# Nanobody substitutions against a bacterial winged helix-turn-helix transcriptional regulator

The target is a bacterial winged helix-turn-helix transcriptional regulator.

Target sequence: MNTRSDNRQVVECADGCDVTLVDADAVRDAKAALPATACLKVMADIFSALADPTRLKILSALAERDLCVCDLAEVSGVSQSAVSHQLRLLRDRDLVVFSRDGRRAVYTLSDAHVATLLEQGREHAGERA

Starting nanobody, numbered sequentially along the chain: QVQLQESGGGLVQAGGSLRLSCAASGYTFSISTTGWYRQAPGKEREFVAAIFLGGSTEYADSVKGRFTISRDNAKNTVYLQMNSLKPEDTAVYYCAAREFGSIEFGYWGQGTQVTVSS

Backbone model:
Amino acid sequence: MNTRSDNRQVVECADGCDVTLVDADAVRDAKAALPATACLKVMADIFSALADPTRLKILSALAERDLCVCDLAEVSGVSQSAVSHQLRLLRDRDLVVFSRDGRRAVYTLSDAHVATLLEQGREHAGERA
Amino acid sequence: QVQLQESGGGLVQAGGSLRLSCAASGYTFSISTTGWYRQAPGKEREFVAAIFLGGSTEYADSVKGRFTISRDNAKNTVYLQMNSLKPEDTAVYYCAAREFGSIEFGYWGQGTQVTVSS
Repeated sequence: MNTRSDNRQVVECADGCDVTLVDADAVRDAKAALPATACLKVMADIFSALADPTRLKILSALAERDLCVCDLAEVSGVSQSAVSHQLRLLRDRDLVVFSRDGRRAVYTLSDAHVATLLEQGREHAGERA
Repeated sequence: QVQLQESGGGLVQAGGSLRLSCAASGYTFSISTTGWYRQAPGKEREFVAAIFLGGSTEYADSVKGRFTISRDNAKNTVYLQMNSLKPEDTAVYYCAAREFGSIEFGYWGQGTQVTVSS
């Protein structure tokens, strides 16, 4: 029949500390900074598309310059049909776009944000090398 | 949108050098490619050089080895270093920029005159 409530929750620790406390102000600030749920779902889709070495190779090549499917196949070392499949997946998530130049489809990143994400990922990964 | 301003043109003797600058302003995050074109009197505008998003470059055969395109991202400025200039290089030089998803240059500067005397 001990104390039942206040605005702050105290969690008892069994080992090495008296109390584990939730900092209500820190939690409030962190919750206020969360993106909307719909935004979080879109973000997860984007990062899921990036979680593949072949797709990263294609996107990294496009971060250098616009390229057609034939060029991307040469750069990535996989078939044109495999590249076209990956480009469709990336297009569906608005990570790349294409324009026609005669009979060729020329691909670019969809905007500078995609290039920034790739750069940050490469820099972070390189720090662990 | 995006505005481009060239500078650095002028009169130079054959064999000399000039550096052109192209300062971009406005919403420059939309630009994927910046380049230079030139137009001599009575001739069609022709490609000179381009620098792509990641920094790779492309040159017209007539200037390769003599001209160098470069970029300073902190200043939103693209440069054309022109060495070993010939009278045939005399033209109005235009800076041009292309947006992501476009194959055409949609932004153009007003041009800067380069005159190479023999």

All structures and binding outcomes here are computed predictions, not measurements.

## Candidate 1: F52→H

With F52→H applied to the nanobody, predicted binding is reduced. F52, in CDR2, rests against target R65, where its ring may offer a cation–π interaction. Histidine is smaller and more polar, which may weaken that contact in this background, but the mutant has no reliable pose to inspect. The starting design stays.

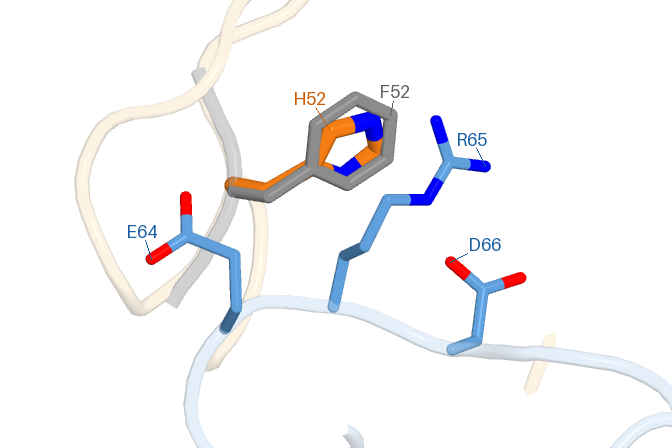
F52→H near target E64, R65 and D66, with the old side chain in gray, the new one in orange and target residues in blue. In every panel, a dashed line is a polar contact in that particular model; only those that persist from model to model count as bonds in the text.

## Candidate 2: F52→L + G54→Y + E58→L

The F52→L + G54→Y + E58→L mutant is expected to bind less avidly than the starting design. Target R65 loses both its aromatic neighbor, binder F52, and its salt-bridge partner, binder E58. Binder G54, which hydrogen-bonds backbone to backbone with target A63 and E64, also gains a bulky ring. The new pose is uncertain, and any of these changes could be responsible.

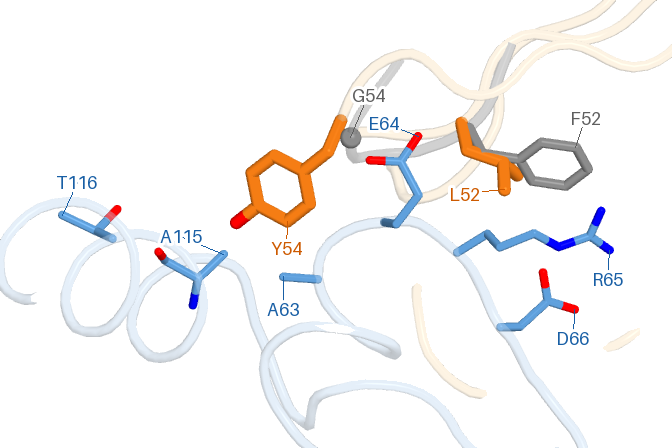
G54→Y and F52→L, overlaid on the earlier pose near target A63, E64 and R65.

## Candidate 3: G54→Y + G55→K + E58→W

G54→Y + G55→K + E58→W appears to impair predicted binding, so the starting design remains. Binder G55 only grazes target E64, but replacing adjacent glycines probably restricts the loop, and tryptophan cannot keep the salt bridge to target R65. Without a dependable pose, both explanations are inferences.

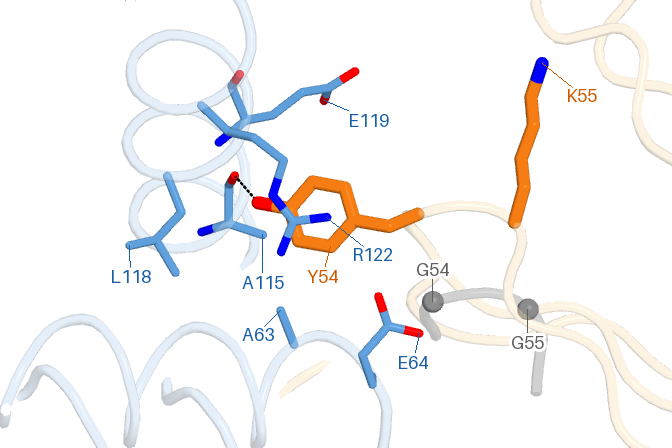
G54→Y and G55→K, shown with target A63, E64, L118 and E119.

## Candidate 4: F29→T + F52→I + R98→L

With F29→T + F52→I + R98→L applied, binding is predicted to be weaker than at the start. Binder F29 in CDR1 only brushes target A112. The likelier costs are losing the ring against target R65 and the salt bridge from binder R98 in CDR3 to target D66, although the mutant cannot be placed with confidence.

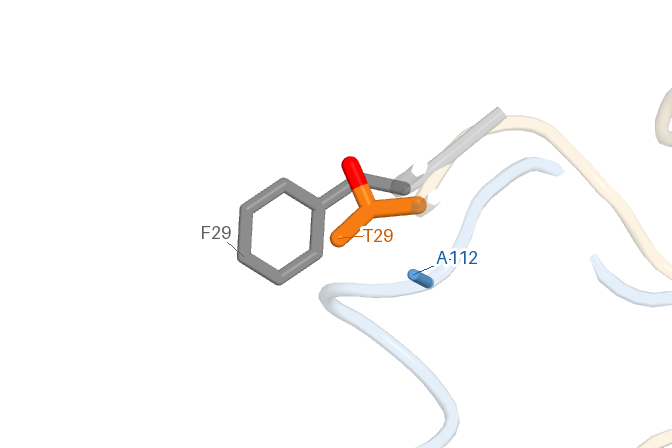
F29→T, overlaid on the earlier pose beside target A112.

## Candidate 5: L53→N

The L53→N mutant is expected to bind more avidly than the starting design. In CDR2, L53 simply leans on target A63. Asparagine instead hydrogen-bonds to that residue's backbone, while its own backbone bonds to that of target E64. A small amide plausibly suits this helix end, where backbone groups often lack partners. This becomes the best design so far.

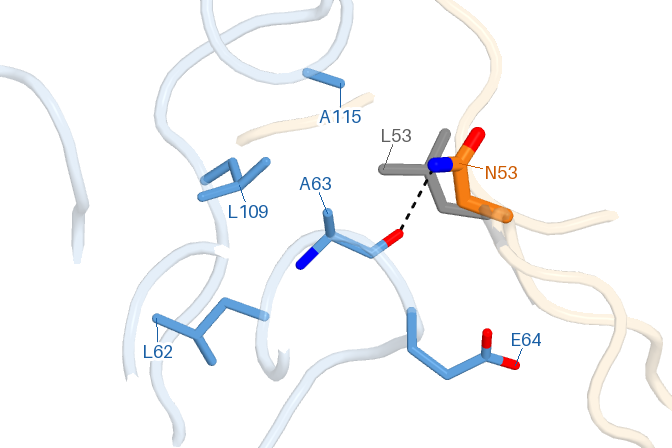
L53→N among target L62, A63 and E64.

## Candidate 6: F52→H

F52→H, now alongside N53, appears to impair predicted binding. Histidine lies against target R65 just as phenylalanine does, so the contacts do not explain the drop. The smaller ring may be a poorer partner in this setting. F52 stays.

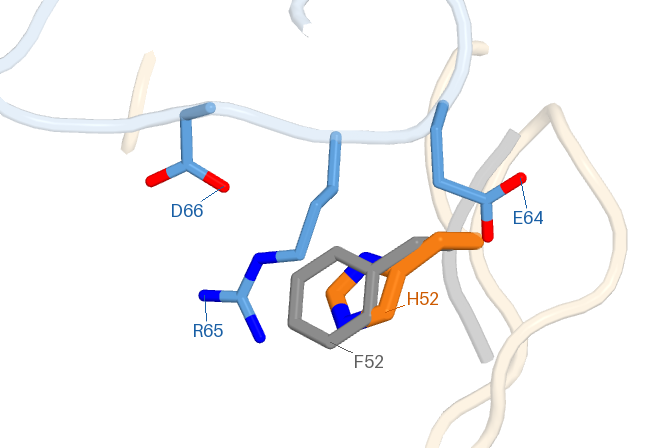
F52→H beside target E64, R65 and D66.

## Candidate 7: N53→R + G101→S + I103→V

With N53→R + G101→S + I103→V applied, predicted binding falls far below the best design so far. Arginine replaces the amide that bonds to target A63. In CDR3, G101 pairs with the backbone of target L109, and I103 sits against target S99, D101 and V106. Serine might hinder that close approach and valine might cover less surface, but no trustworthy pose emerges to check this.

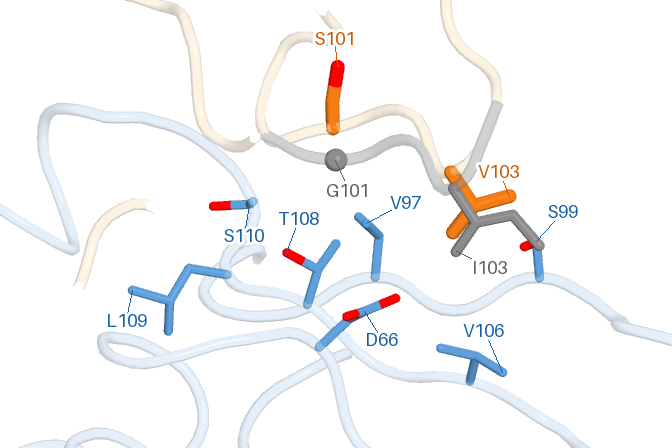
I103→V and G101→S, with target S99, V106, T108 and L109.

## Candidate 8: F29→T + S56→T + G101→F

The F29→T + S56→T + G101→F mutant is expected to bind far less avidly than the best design so far. In that design, binder F29 contacts target A112 and H113, and S56 in CDR2 hydrogen-bonds to target E64. Threonine keeps the hydroxyl at 56 but adds a branch, while a ring at 101 could obstruct the backbone bond to target L109. The pose is unresolved, and the effects cannot be separated.

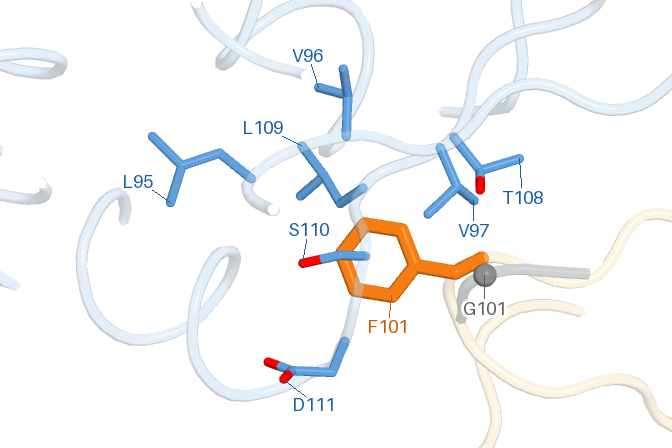
G101→F, overlaid on the earlier pose near target V97, T108, L109 and S110.

## Candidate 9: F29→T + S32→F + I103→F

F29→T + S32→F + I103→F appears to improve predicted binding. In CDR1, S32 has no consistent partner, whereas F32 reaches target R65. Binder F103 gives up isoleucine's contact with target D101 but spreads across the target's strands, touching V97, F98, S99, V106, Y107 and T108. Binder T29 loses target H113 and only skims A112.

The new rings probably outweigh that loss, since flat side chains cover both arginines and strand surfaces well, though neither is tested alone. All three substitutions carry forward.

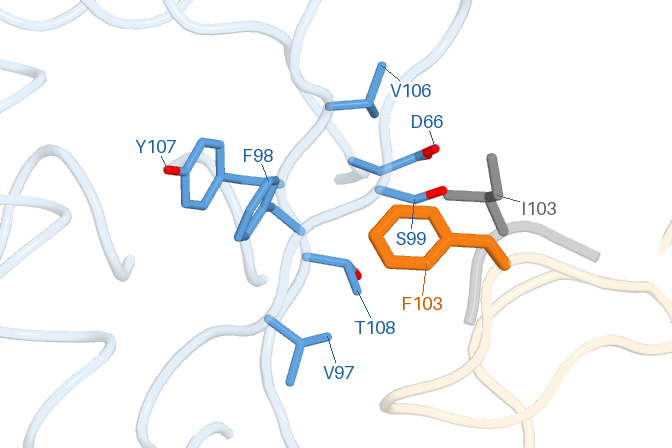
I103→F with target V97, F98, S99, V106, Y107 and T108.

## Candidate 10: F52→P + G101→R + F103→S

With F52→P + G101→R + F103→S applied, modelled binding is sharply reduced. Proline removes the ring beside target R65 and constrains the backbone, arginine adds bulk by target L109, and serine is too small to cover the strands. Each could hurt, but no credible pose shows how. Candidate 9 remains the best design so far.

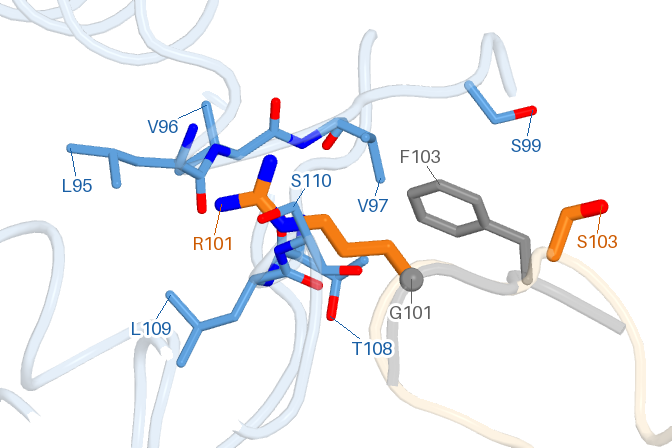
F103→S and G101→R, overlaid on the earlier pose near target V97, S99, T108 and L109.

## Candidate 11: F52→Y

The F52→Y mutant is expected to bind about as well as the best design so far. Tyrosine keeps the contact with target R65, and its hydroxyl apparently adds little to what the ring provides. F52 is retained.

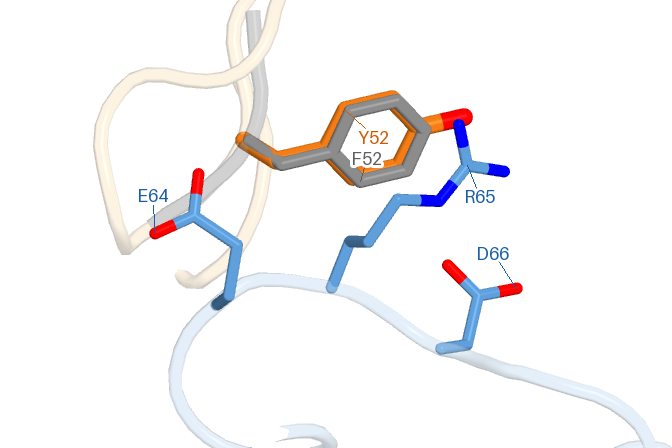
F52→Y next to target E64, R65 and D66.

## Candidate 12: F52→Q + G54→V + F100→L

F52→Q + G54→V + F100→L appears to impair predicted binding severely. F100 in CDR3 nestles against target L109, D111, A112 and A115, a patch that leucine may fill less well. Glutamine removes a ring from beside target R65, and valine may strain the backbone that bonds to target E64. The mutant's placement is too uncertain to tell which matters most.

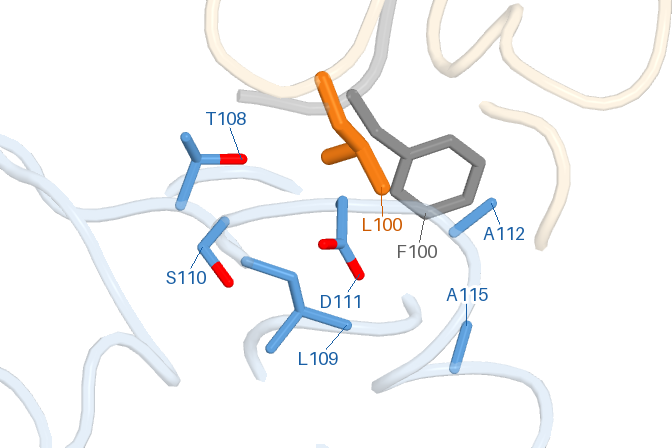
F100→L, overlaid on the earlier pose among target L109, D111, A112 and A115.

## Candidate 13: F52→R + G55→R + G101→S

With F52→R + G55→R + G101→S applied, computed binding is much weaker than for the best design so far. Arginine at 52 would put like charge beside target R65, and serine at 101 may disturb the pairing with target L109. Binder G55 has only a glancing contact with target E64 to lose. Again, the new contacts cannot be read reliably.

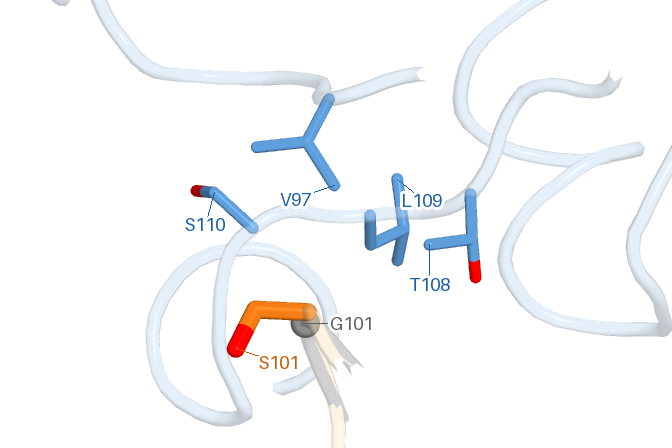
G101→S with target V97, T108, L109 and S110.

## Candidate 14: F52→Q + N53→L + F100→L

The F52→Q + N53→L + F100→L mutant is expected to bind far less avidly, so candidate 9 stays. Leucine at 53 undoes an earlier gain, since its side chain cannot hydrogen-bond to target A63. Losing the rings against target R65 and the L109 patch probably adds to the cost, though the pose is unsettled.

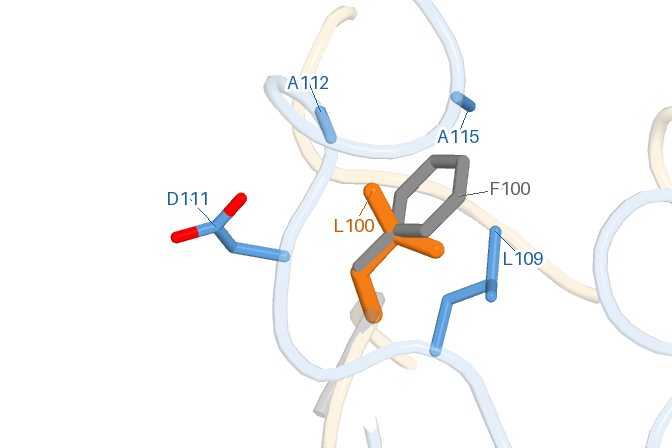
F100→L, superimposed on the earlier pose with target L109, D111, A112 and A115.

## Candidate 15: F52→H + G55→K + E58→D

F52→H + G55→K + E58→D appears to improve predicted binding, and all three substitutions are kept. Binder H52 still lies against target R65, and D58 preserves the salt bridge to it with a shorter side chain. Where G55 hardly meets target E64, K55 hydrogen-bonds to it through the binder's backbone.

That bond may help, as may a positive charge near the glutamate. Because F52→H alone fares worse in earlier backgrounds, histidine may be merely tolerated here, perhaps because binder F32 also covers target R65. No single substitution can take the credit.

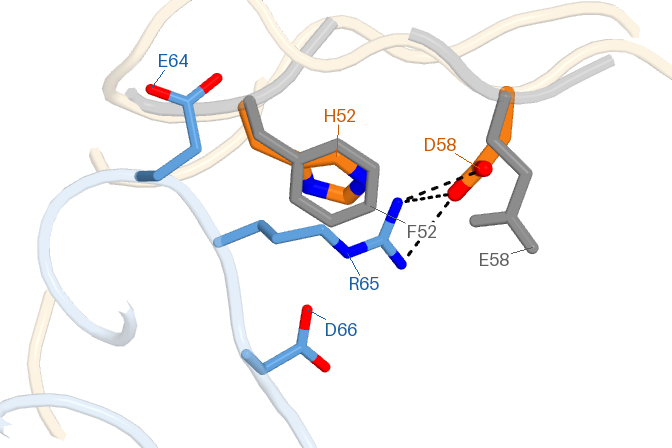
F52→H and E58→D beside target E64, R65 and D66.

## The best design overall

Candidate 15 carries F29→T + S32→F + F52→H + L53→N + G55→K + E58→D + I103→F. It is predicted to bind far better than the starting nanobody, with moderate confidence in the modelled interface.

Final sequence: QVQLQESGGGLVQAGGSLRLSCAASGYTTSIFTTGWYRQAPGKEREFVAAIHNGKSTDYADSVKGRFTISRDNAKNTVYLQMNSLKPEDTAVYYCAAREFGSFEFGYWGQGTQVTVSS

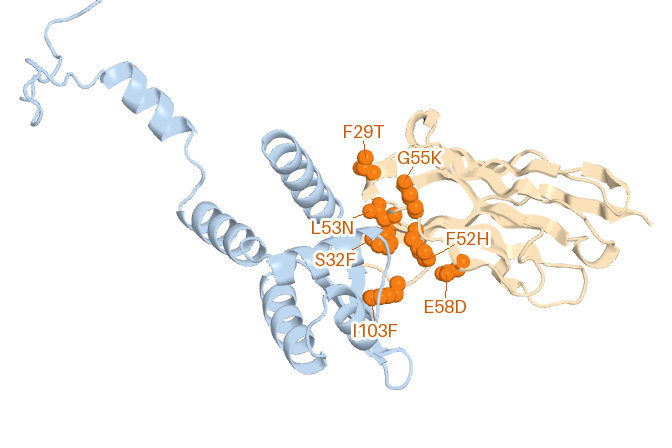
The whole final complex, with the target in pale blue, the binder in pale orange and side chains that differ from the start as orange spheres.

## What this target wants from a binder

Around target A63 to D66, the predictions favor hydrogen bonds, complementary charges and rings. Binder N53, the only gain isolated by a single substitution, bonds to the backbone of target A63, while the backbone of binder residues 54 to 56 engages target E64. Target R65 takes an acid at binder position 58 and rings at 32 and 52. Phenylalanine and tyrosine do about equally well at 52, whereas histidine seems to depend on its neighbors. Binder R98 pairs with target D66.

Across the target's strands and the nearby helix, the predictions favor CDR3 aromatics around a glycine: F100 against target L109, D111, A112 and A115, G101 bonded to the backbone of target L109 and S110, and F103 spread over the strands.

They disfavor designs that add side chains at binder G54 or G101, shrink residues 100 or 103, remove the ring at 52, or replace the charges at 58 and 98 with hydrophobic groups. These warnings all come from combined substitutions, so the cost of each one remains an inference.